The target was holo-[acyl-carrier-protein] synthase from unclassified Elusimicrobiota.

Target sequence: MIQTGIDIIEVKRIKRIIQTNKKFLEKVYTSTEVSYCNSKKNKWQHFAVRFAAKEAVWKALGKKDIWHRDIMVKNAEDGKPEVILSKKYKKLQNKISLSLSHTDDYAVAVAVYNK

Starting minibinder sequence: SKEVERLKKKFIEARWNAENNQEAAQVIPDLRIALYFIEGGPTESEKPIREKIREQLEEALAELEEAVAKRPRESTRQLIALAKKLLKAL

This is the structural model for those sequences.
């Protein structure tokens, strides 16, 4: 059975929050994600699209008790985004496919969960 | 605490119900950081951060109140109610 989730978020909103409150980074993103995003020229788009991805994955999973930091986006060497879930939900991660896109202003993510 | 767990449940529900209301859902990051701050319990050293979170949440609440005035939606009202509870808890 296929379940989907989609989310769109303003890049400016994520940028503003991160710049004014470092706790957002600590509680929403993993250190791996922070390092990856900080390595990018347009890092705010990468932070924003990861927030959208966490929302999209959560929607596809159907209101599970899972939080933003429990859903990590990791890029393979070829750049393909992959979902890494915390230990409690680890068995679900290979059933989720992710697609990401962003502009200067908006980031969007689609998650497909093959339940 | 029981109040924190109640707020977390309201956040999950409001976030879910806003799926088809992405204009209002734009405030979810502001709600998330406020909830996180409340979870951790504020300290004296975090007072400046708390005030910045409060200011941002007040701006988010104003956005939501404008949105509901233009287009009444129950999911927007749920986000408003949550934002108000988070402001009270800060």
């Amino acid at each position: 059975m296929i379940q989907t989730g989609i989310d769109i978020i303003e890049v400016k909103r994520i940028k503003r929050i991160i710049q004014t409150n470092k706790k957002f980074l600590e509680k929403v993103y993993t250190s791996t994600e922070v390092s990856y995003c900080n390595s990018k020229k347009n890092k705010w788009q990468h932070f924003a699209v990861r927030f959208a991805a966490k929302e999209a994955v959560w929607k596809a999973l159907g209101k599970k008790d899972i939080w933003h930091r429990d859903i990590m986006v990791k890029n393979a060497e070829d750049g393909k985004p992959e979902v890494i879930l915390s230990k409690k939900y680890k068995k679900l991660q290979n059933k989720i496919s992710l697609s990401l896109s962003h502009t200067d202003d908006y980031a969007v993510a689609v998650a497909v969960y093959n339940k | 605490s029981k109040e924190v767990e109640r707020l977390k449940k309201k956040f999950i529900e409001a976030r879910w119900n806003a799926e088809n209301n992405q204009e209002a859902a734009q405030v979810i990051p502001d709600l998330r950081i406020a909830l996180y701050f409340i979870e951790g319990g504020p300290t004296e050293s975090e007072k400046p951060i708390r005030e910045k979170i409060r200011e941002q949440l007040e701006e988010a609440l104003a956005e939501l109140e404008e949105a509901v005035a233009k287009r009444p939606r129950e999911s927007t009202r749920q986000l408003i109610a949550l934002a108000k509870k988070l402001l009270k808890a800060l």

All structures and outcomes described here were predicted computationally, and none was measured.

## Candidate 1: Leu35Trp

Leu35, in helix 2 of the binder, rested against target Trp67. Leu35Trp left the predicted hold on the target looser than that of the starting design, which was retained.

The tryptophan still met Trp67, as did binder Tyr36 now, but binder Phe11 and Ile12 lost contact with that ring. Salt bridges also changed, forming with target Asp65 and Glu55 and breaking with target Lys63. The larger side chain may have crowded helix 1 away from Trp67.

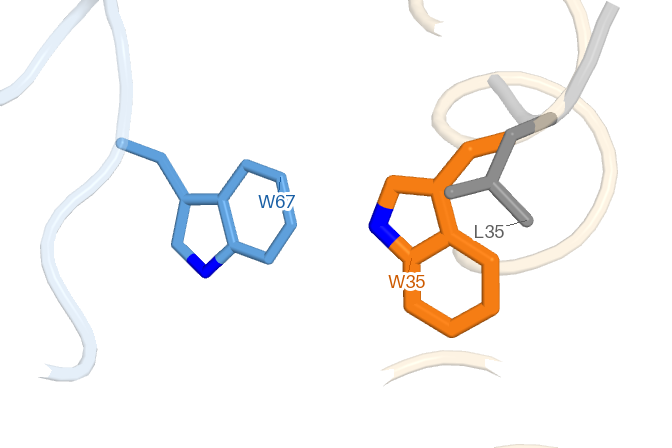
Leu35Trp is shown with target Trp67, with the old side chain in gray, the new one in orange and the target residue in blue. Only one of the repeated predictions is pictured each time, with dashes for its possible hydrogen bonds; the discussion ignores those that don't recur across predictions.

## Candidate 2: Ile33Ser

Binder Ile33, in helix 2, touched target Asn21, Lys23 and Phe24. Ile33Ser was predicted to make the design bind far better than the starting one, and it was carried forward.

Serine kept the Phe24 contact and hydrogen-bonded to Asn21 through both its backbone and its side chain. In helix 1, binder Ile12, Glu13 and Trp16 engaged target Lys64, while Glu13 left target Lys63 and Trp16 left Lys59 and Lys63. A small polar residue probably suited the Asn21 amide better than a branched hydrocarbon did, and may have let the binder settle differently.

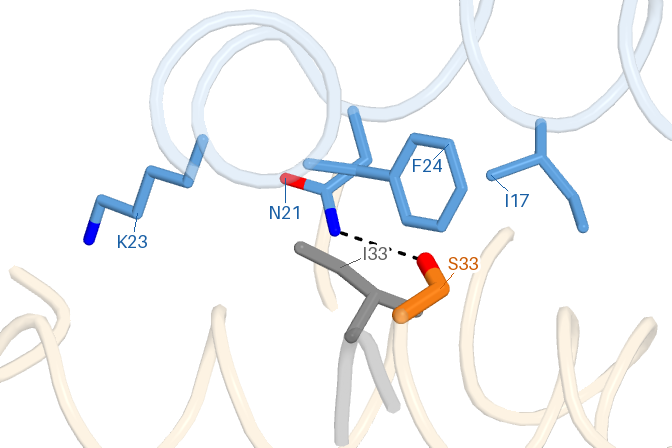
Ile33Ser is shown with target Ile17, Asn21, Lys23 and Phe24.

## Candidate 3: Gly40Ser

Gly40, in binder helix 2, only grazed target Lys23. With Gly40Ser in place, predicted binding stayed about level with the best design so far, and the mutation was not kept.

Serine made fuller contact with Lys23, while binder Phe37 lost its own. One contact may simply have replaced the other.

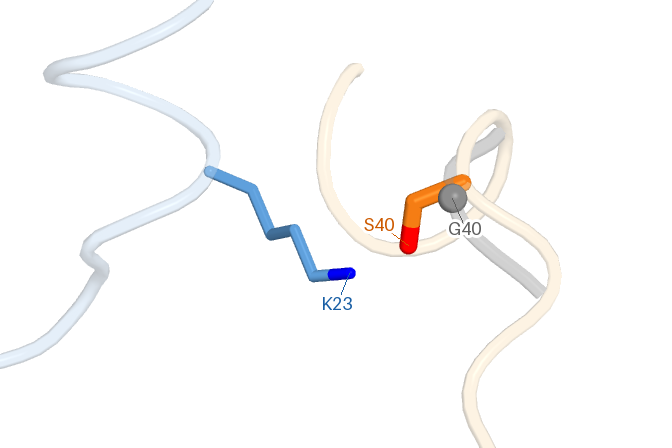
Gly40Ser is shown with target Lys23.

## Candidate 4: Phe37Glu

Binder Phe37, in helix 2, lay against target Lys23. Phe37Glu left the modelled hold far looser than in the best design so far, so phenylalanine stayed.

Although glutamate can pair with lysine, this one found no stable partner on the target. The binder shifted, losing the contacts of its Ile12, Glu13 and Glu19 with target Trp67, Lys64 and Lys59, respectively. The aromatic ring may have helped seat helix 2 in a way that a charged side chain could not.

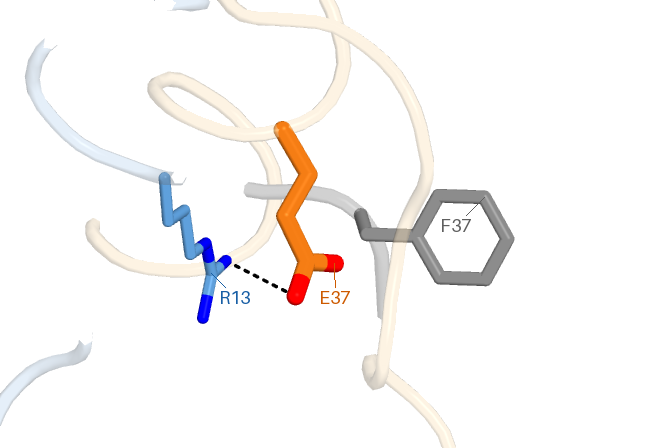
Phe37Glu is shown with target Arg13, with the previous binder superimposed on the new pose.

## Candidate 5: Glu19Arg

Glu19, in the loop after binder helix 1, contacted target Lys59. Glu19Arg was predicted to make the binder engage the target better than the best design so far, and it was carried forward alongside Ile33Ser.

Arginine lay against target Trp58, and its backbone hydrogen-bonded to Lys59. Binder Arg32 lost contact with target Phe51. The gain may have come from the longer side chain reaching the tryptophan ring.

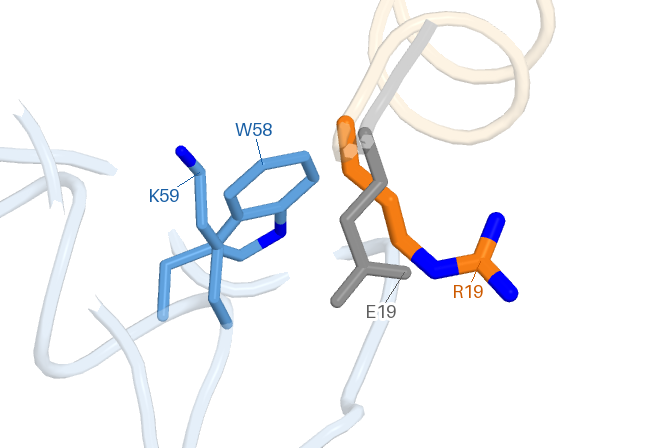
Glu19Arg is shown with target Trp58 and Lys59.

## Candidate 6: Glu63Gln

Binder Glu63, in helix 3, formed a salt bridge with target Arg13. With Glu63Gln in place, computed binding remained close to that of the best design so far, and glutamate was retained.

Glutamine hydrogen-bonded to the same arginine, which suggested that a neutral polar partner was sufficient here.

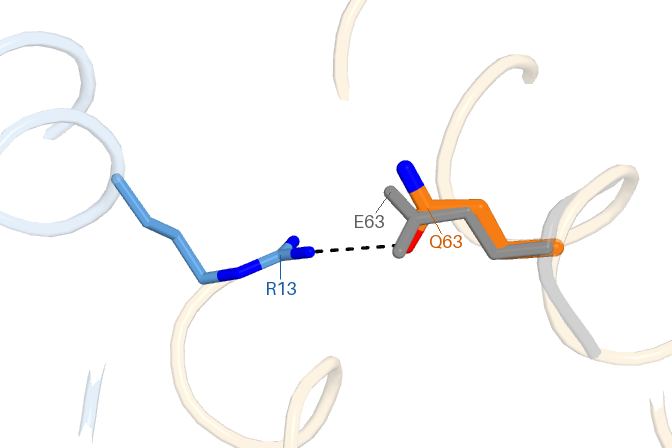
Glu63Gln is shown with target Arg13.

## Candidate 7: Arg19Met

Arg19, in the binder loop, touched target Trp58 and bonded through its backbone to target Lys59. Arg19Met left the predicted hold much as it was in the best design so far, and arginine stayed.

Methionine contacted both residues. Binder Arg15 gained a hydrogen bond to the backbone of target Ile66, and binder Pro29 met target Phe24. Positive charge therefore seemed unnecessary at position 19. Unlike glutamate, both arginine and methionine reached Trp58.

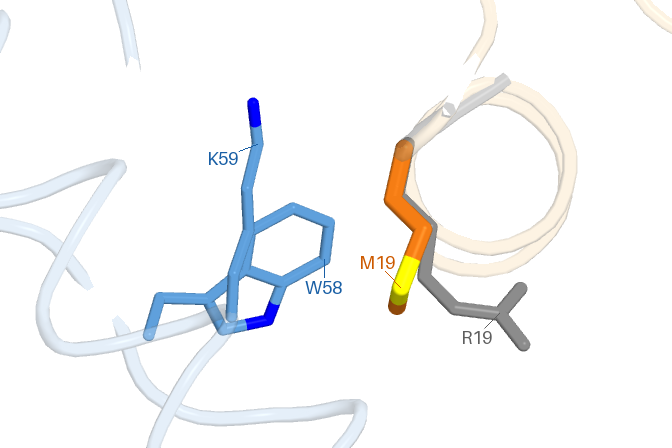
Arg19Met is shown with target Trp58 and Lys59.

## Candidate 8: Arg15Met

Binder Arg15, in helix 1, formed a salt bridge with target Glu55 and leaned on target Trp58. Arg15Met was predicted to make binding far worse than in the best design so far, and it was discarded.

Methionine made no lasting contact, and the binder moved. Its Ile12, Glu13 and Trp16 all left target Lys64, with Ile12 meeting target Lys63 and Trp16 meeting target Lys59. The charge pair with Glu55 probably helped anchor helix 1, which would explain why the exchange tolerated at position 19 was costly here.

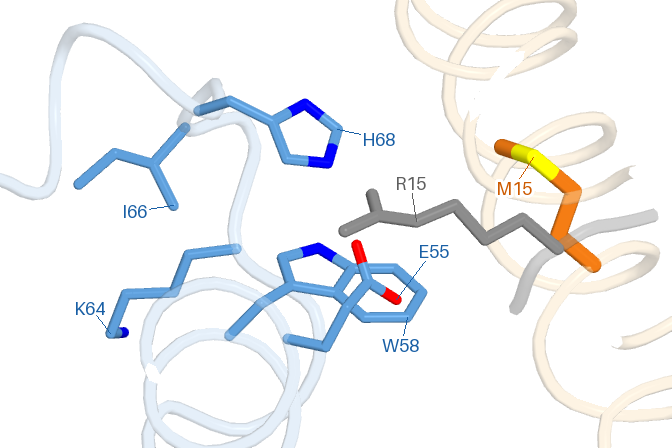
Arg15Met is shown with target Glu55, Trp58, Lys64, Ile66 and His68.

## Candidate 9: Gln56Met

Gln56, in binder helix 3, touched target Arg16 and Thr20, hydrogen-bonding to Thr20 and to the Arg16 backbone. With Gln56Met in place, expected binding stayed roughly level with the best design so far, and the mutation was not adopted.

Methionine lay against target Arg16, Ile17 and Thr20. Binder Glu59 replaced Asp30 as the salt-bridge partner of Arg16, and binder Tyr36 met target Lys23. Added nonpolar contact may have offset the lost hydrogen bonds.

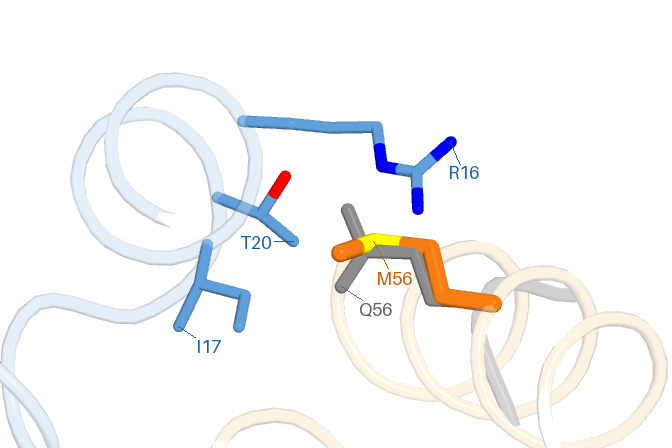
Gln56Met is shown with target Arg16, Ile17 and Thr20.

## Candidate 10: Lys52Gln

Binder Lys52, in helix 3, made marginal contact with target Thr20. Lys52Gln left the computed hold essentially unchanged from the best design so far, and lysine was kept.

Glutamine sat more fully against Thr20, with no changes elsewhere. This contact probably contributed little.

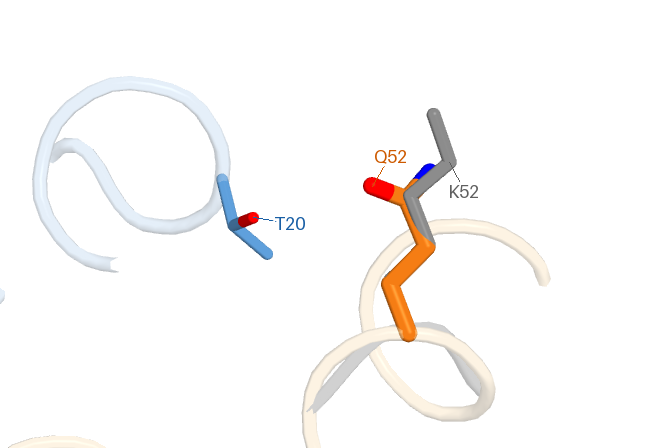
Lys52Gln is shown with target Thr20.

## Candidate 11: Tyr36Phe

Tyr36, in binder helix 2, nestled against target Phe24, Lys27 and Trp67. Tyr36Phe was predicted to make little difference to binding relative to the best design so far, and tyrosine remained.

Phenylalanine kept the Phe24 and Lys27 contacts but lost Trp67. Binder Gln26 gained a hydrogen bond to the backbone of target Ile8, binder Pro29 met Phe24, and binder Arg32 left target Phe24 and Glu55. The hydroxyl appeared dispensable as long as the six-membered ring was present.

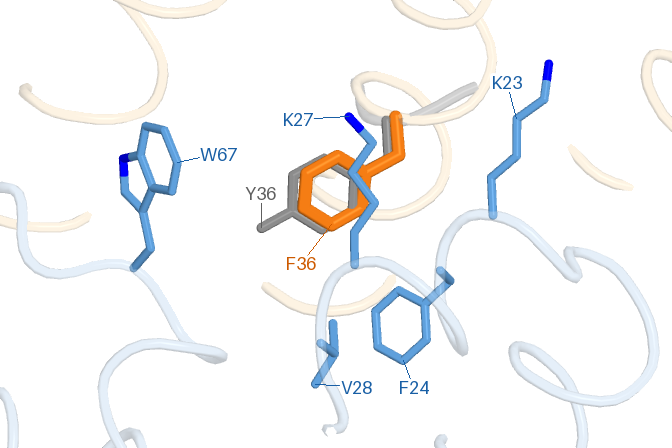
Tyr36Phe is shown with target Lys23, Phe24, Lys27, Val28 and Trp67.

## Candidate 12: Arg15Phe

In the best design so far, Arg15 of binder helix 1 paired with target Glu55 and touched target Trp58. With Arg15Phe in place, predicted binding fell sharply, and the mutation was rejected.

The variant could not be placed reliably on the target, so its contacts were unknown. Together with Arg15Met, this suggested that hydrophobic bulk could not replace the charge and hydrogen-bonding capacity of this arginine.

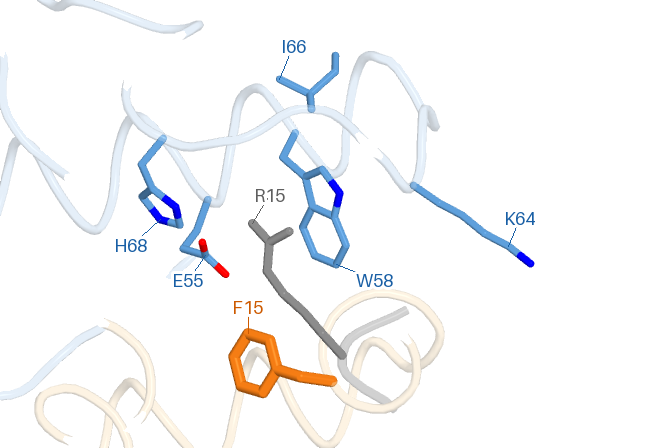
Arg15Phe is superimposed on the earlier design's pose, with target Glu55, Trp58, Lys64, Ile66 and His68 drawn.

## Candidate 13: Glu13Gln

Binder Glu13, in helix 1, formed a salt bridge with target Lys64. Glu13Gln left the modelled hold about as it was in the best design so far, and it was not carried forward.

Glutamine hydrogen-bonded to Lys64. As at position 63, a neutral amide seemed an adequate substitute for the acid.

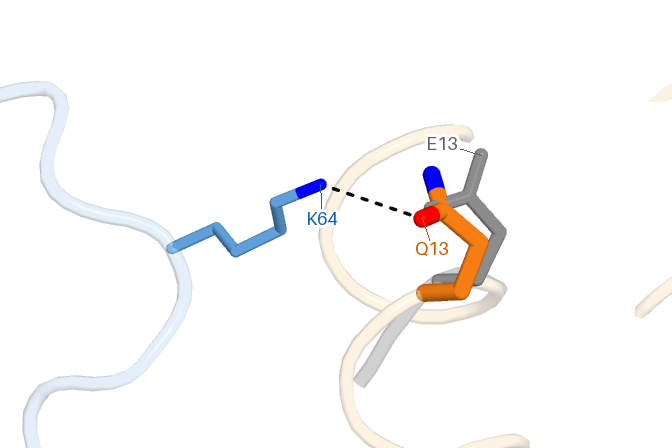
Glu13Gln is shown with target Lys64.

## Candidate 14: Glu39Trp

Glu39, in binder helix 2, made a salt bridge with target Lys27. The Glu39Trp variant was expected to bind about as well as the best design so far, which kept its glutamate.

Tryptophan rested on target Lys27 and Trp67, and binder Tyr36 reached target Val28. However, binder Gln22 lost target Ile8 and binder Ser33 lost target Phe24. These gains and losses may have cancelled.

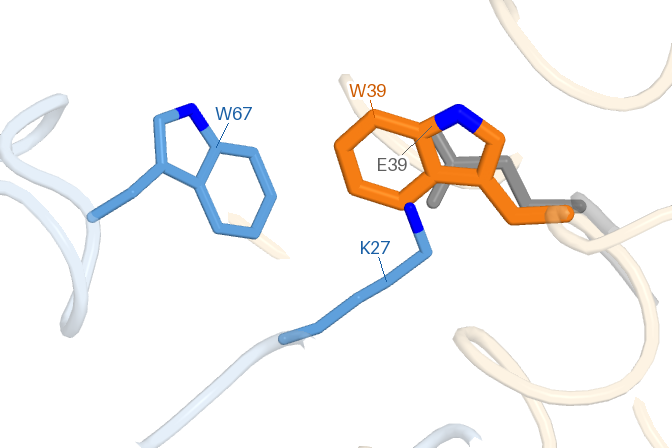
Glu39Trp is shown with target Lys27 and Trp67.

## Candidate 15: Tyr36His

Binder Tyr36 contacted target Phe24, Lys27 and Trp67 from helix 2. With Tyr36His in place, computed binding fell far below that of the best design so far, and tyrosine was retained.

Histidine had no consistent contact with the target, and the binder adopted a different pose. Since phenylalanine had been tolerated, the smaller, more polar imidazole probably offered too little hydrophobic surface for this patch.

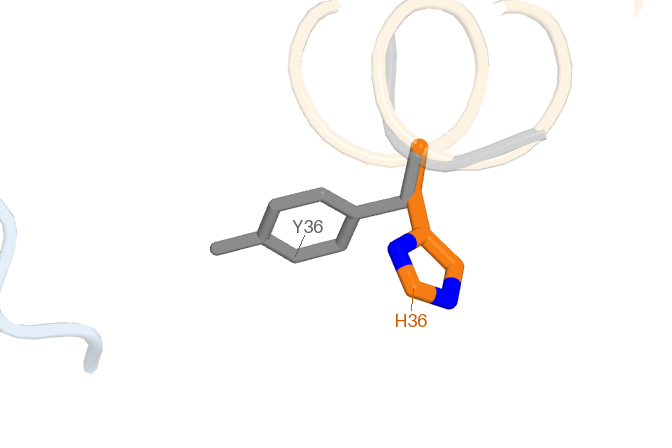
Tyr36His is shown with the previous binder superimposed on the new pose and no target residue near enough to draw.

## Candidate 16: Arg32Leu

Arg32, in binder helix 2, touched target Phe24 and His68, hydrogen-bonded to His68 and formed a salt bridge with target Glu55. Arg32Leu left the predicted hold tighter than in the best design so far, and it was kept.

Leucine fitted among target Phe24, Phe51, Trp67 and His68. Binder Arg15 now hydrogen-bonded to His68, and binder Pro29 and Leu35 gained contacts with Phe24 and Trp67, respectively. Binder Asp30 lost its salt bridge with target Arg16, and binder Tyr36 left Phe24. These aromatic surroundings probably suited a compact hydrophobic residue, particularly with Arg15 available to satisfy Glu55 and His68.

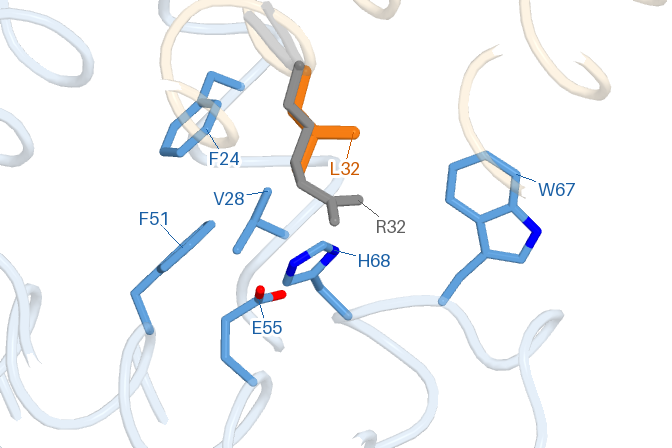
Arg32Leu is shown with target Phe24, Val28, Phe51, Glu55, Trp67 and His68.

## Final design and target preferences

The best design overall combined Glu19Arg, Arg32Leu and Ile33Ser. It was predicted to bind far better than the starting design, and its interface was modelled with confidence.

Final minibinder sequence: SKEVERLKKKFIEARWNARNNQEAAQVIPDLLSALYFIEGGPTESEKPIREKIREQLEEALAELEEAVAKRPRESTRQLIALAKKLLKAL

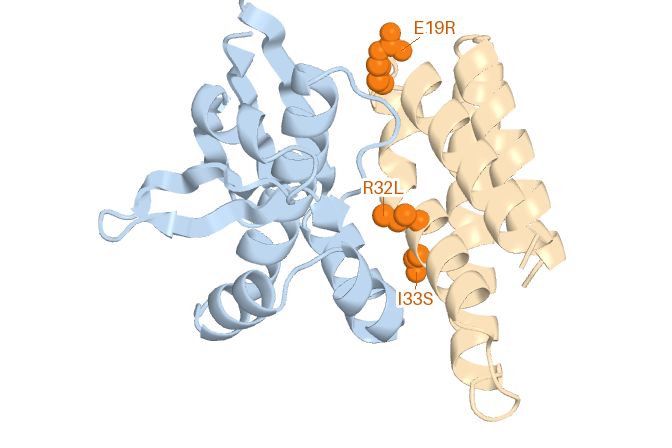
The final complex is shown with the target in pale blue, the binder in pale orange and the side chains that differ from the start as orange spheres.

In binder helix 2, the predictions favored hydrophobic residues facing the target's aromatic patch of Phe24, Phe51 and Trp67: leucine at position 32 and tyrosine or phenylalanine at 36. Binder Pro29 also contacted this patch but was never varied. At position 33, beside target Asn21, a small hydrogen-bonding serine was strongly preferred to isoleucine.

In helix 1 and the following loop, the predictions favored arginine at binder position 15, paired with target Glu55, and a long side chain such as arginine or methionine at 19, reaching target Trp58. Binder positions 13, 39, 40, 52, 56 and 63 each tolerated the one alternative tried, so not every salt bridge appeared essential.

The predictions weighed most heavily against methionine or phenylalanine at binder position 15, histidine at 36 and glutamate at 37, and less heavily against enlarging Leu35 to tryptophan.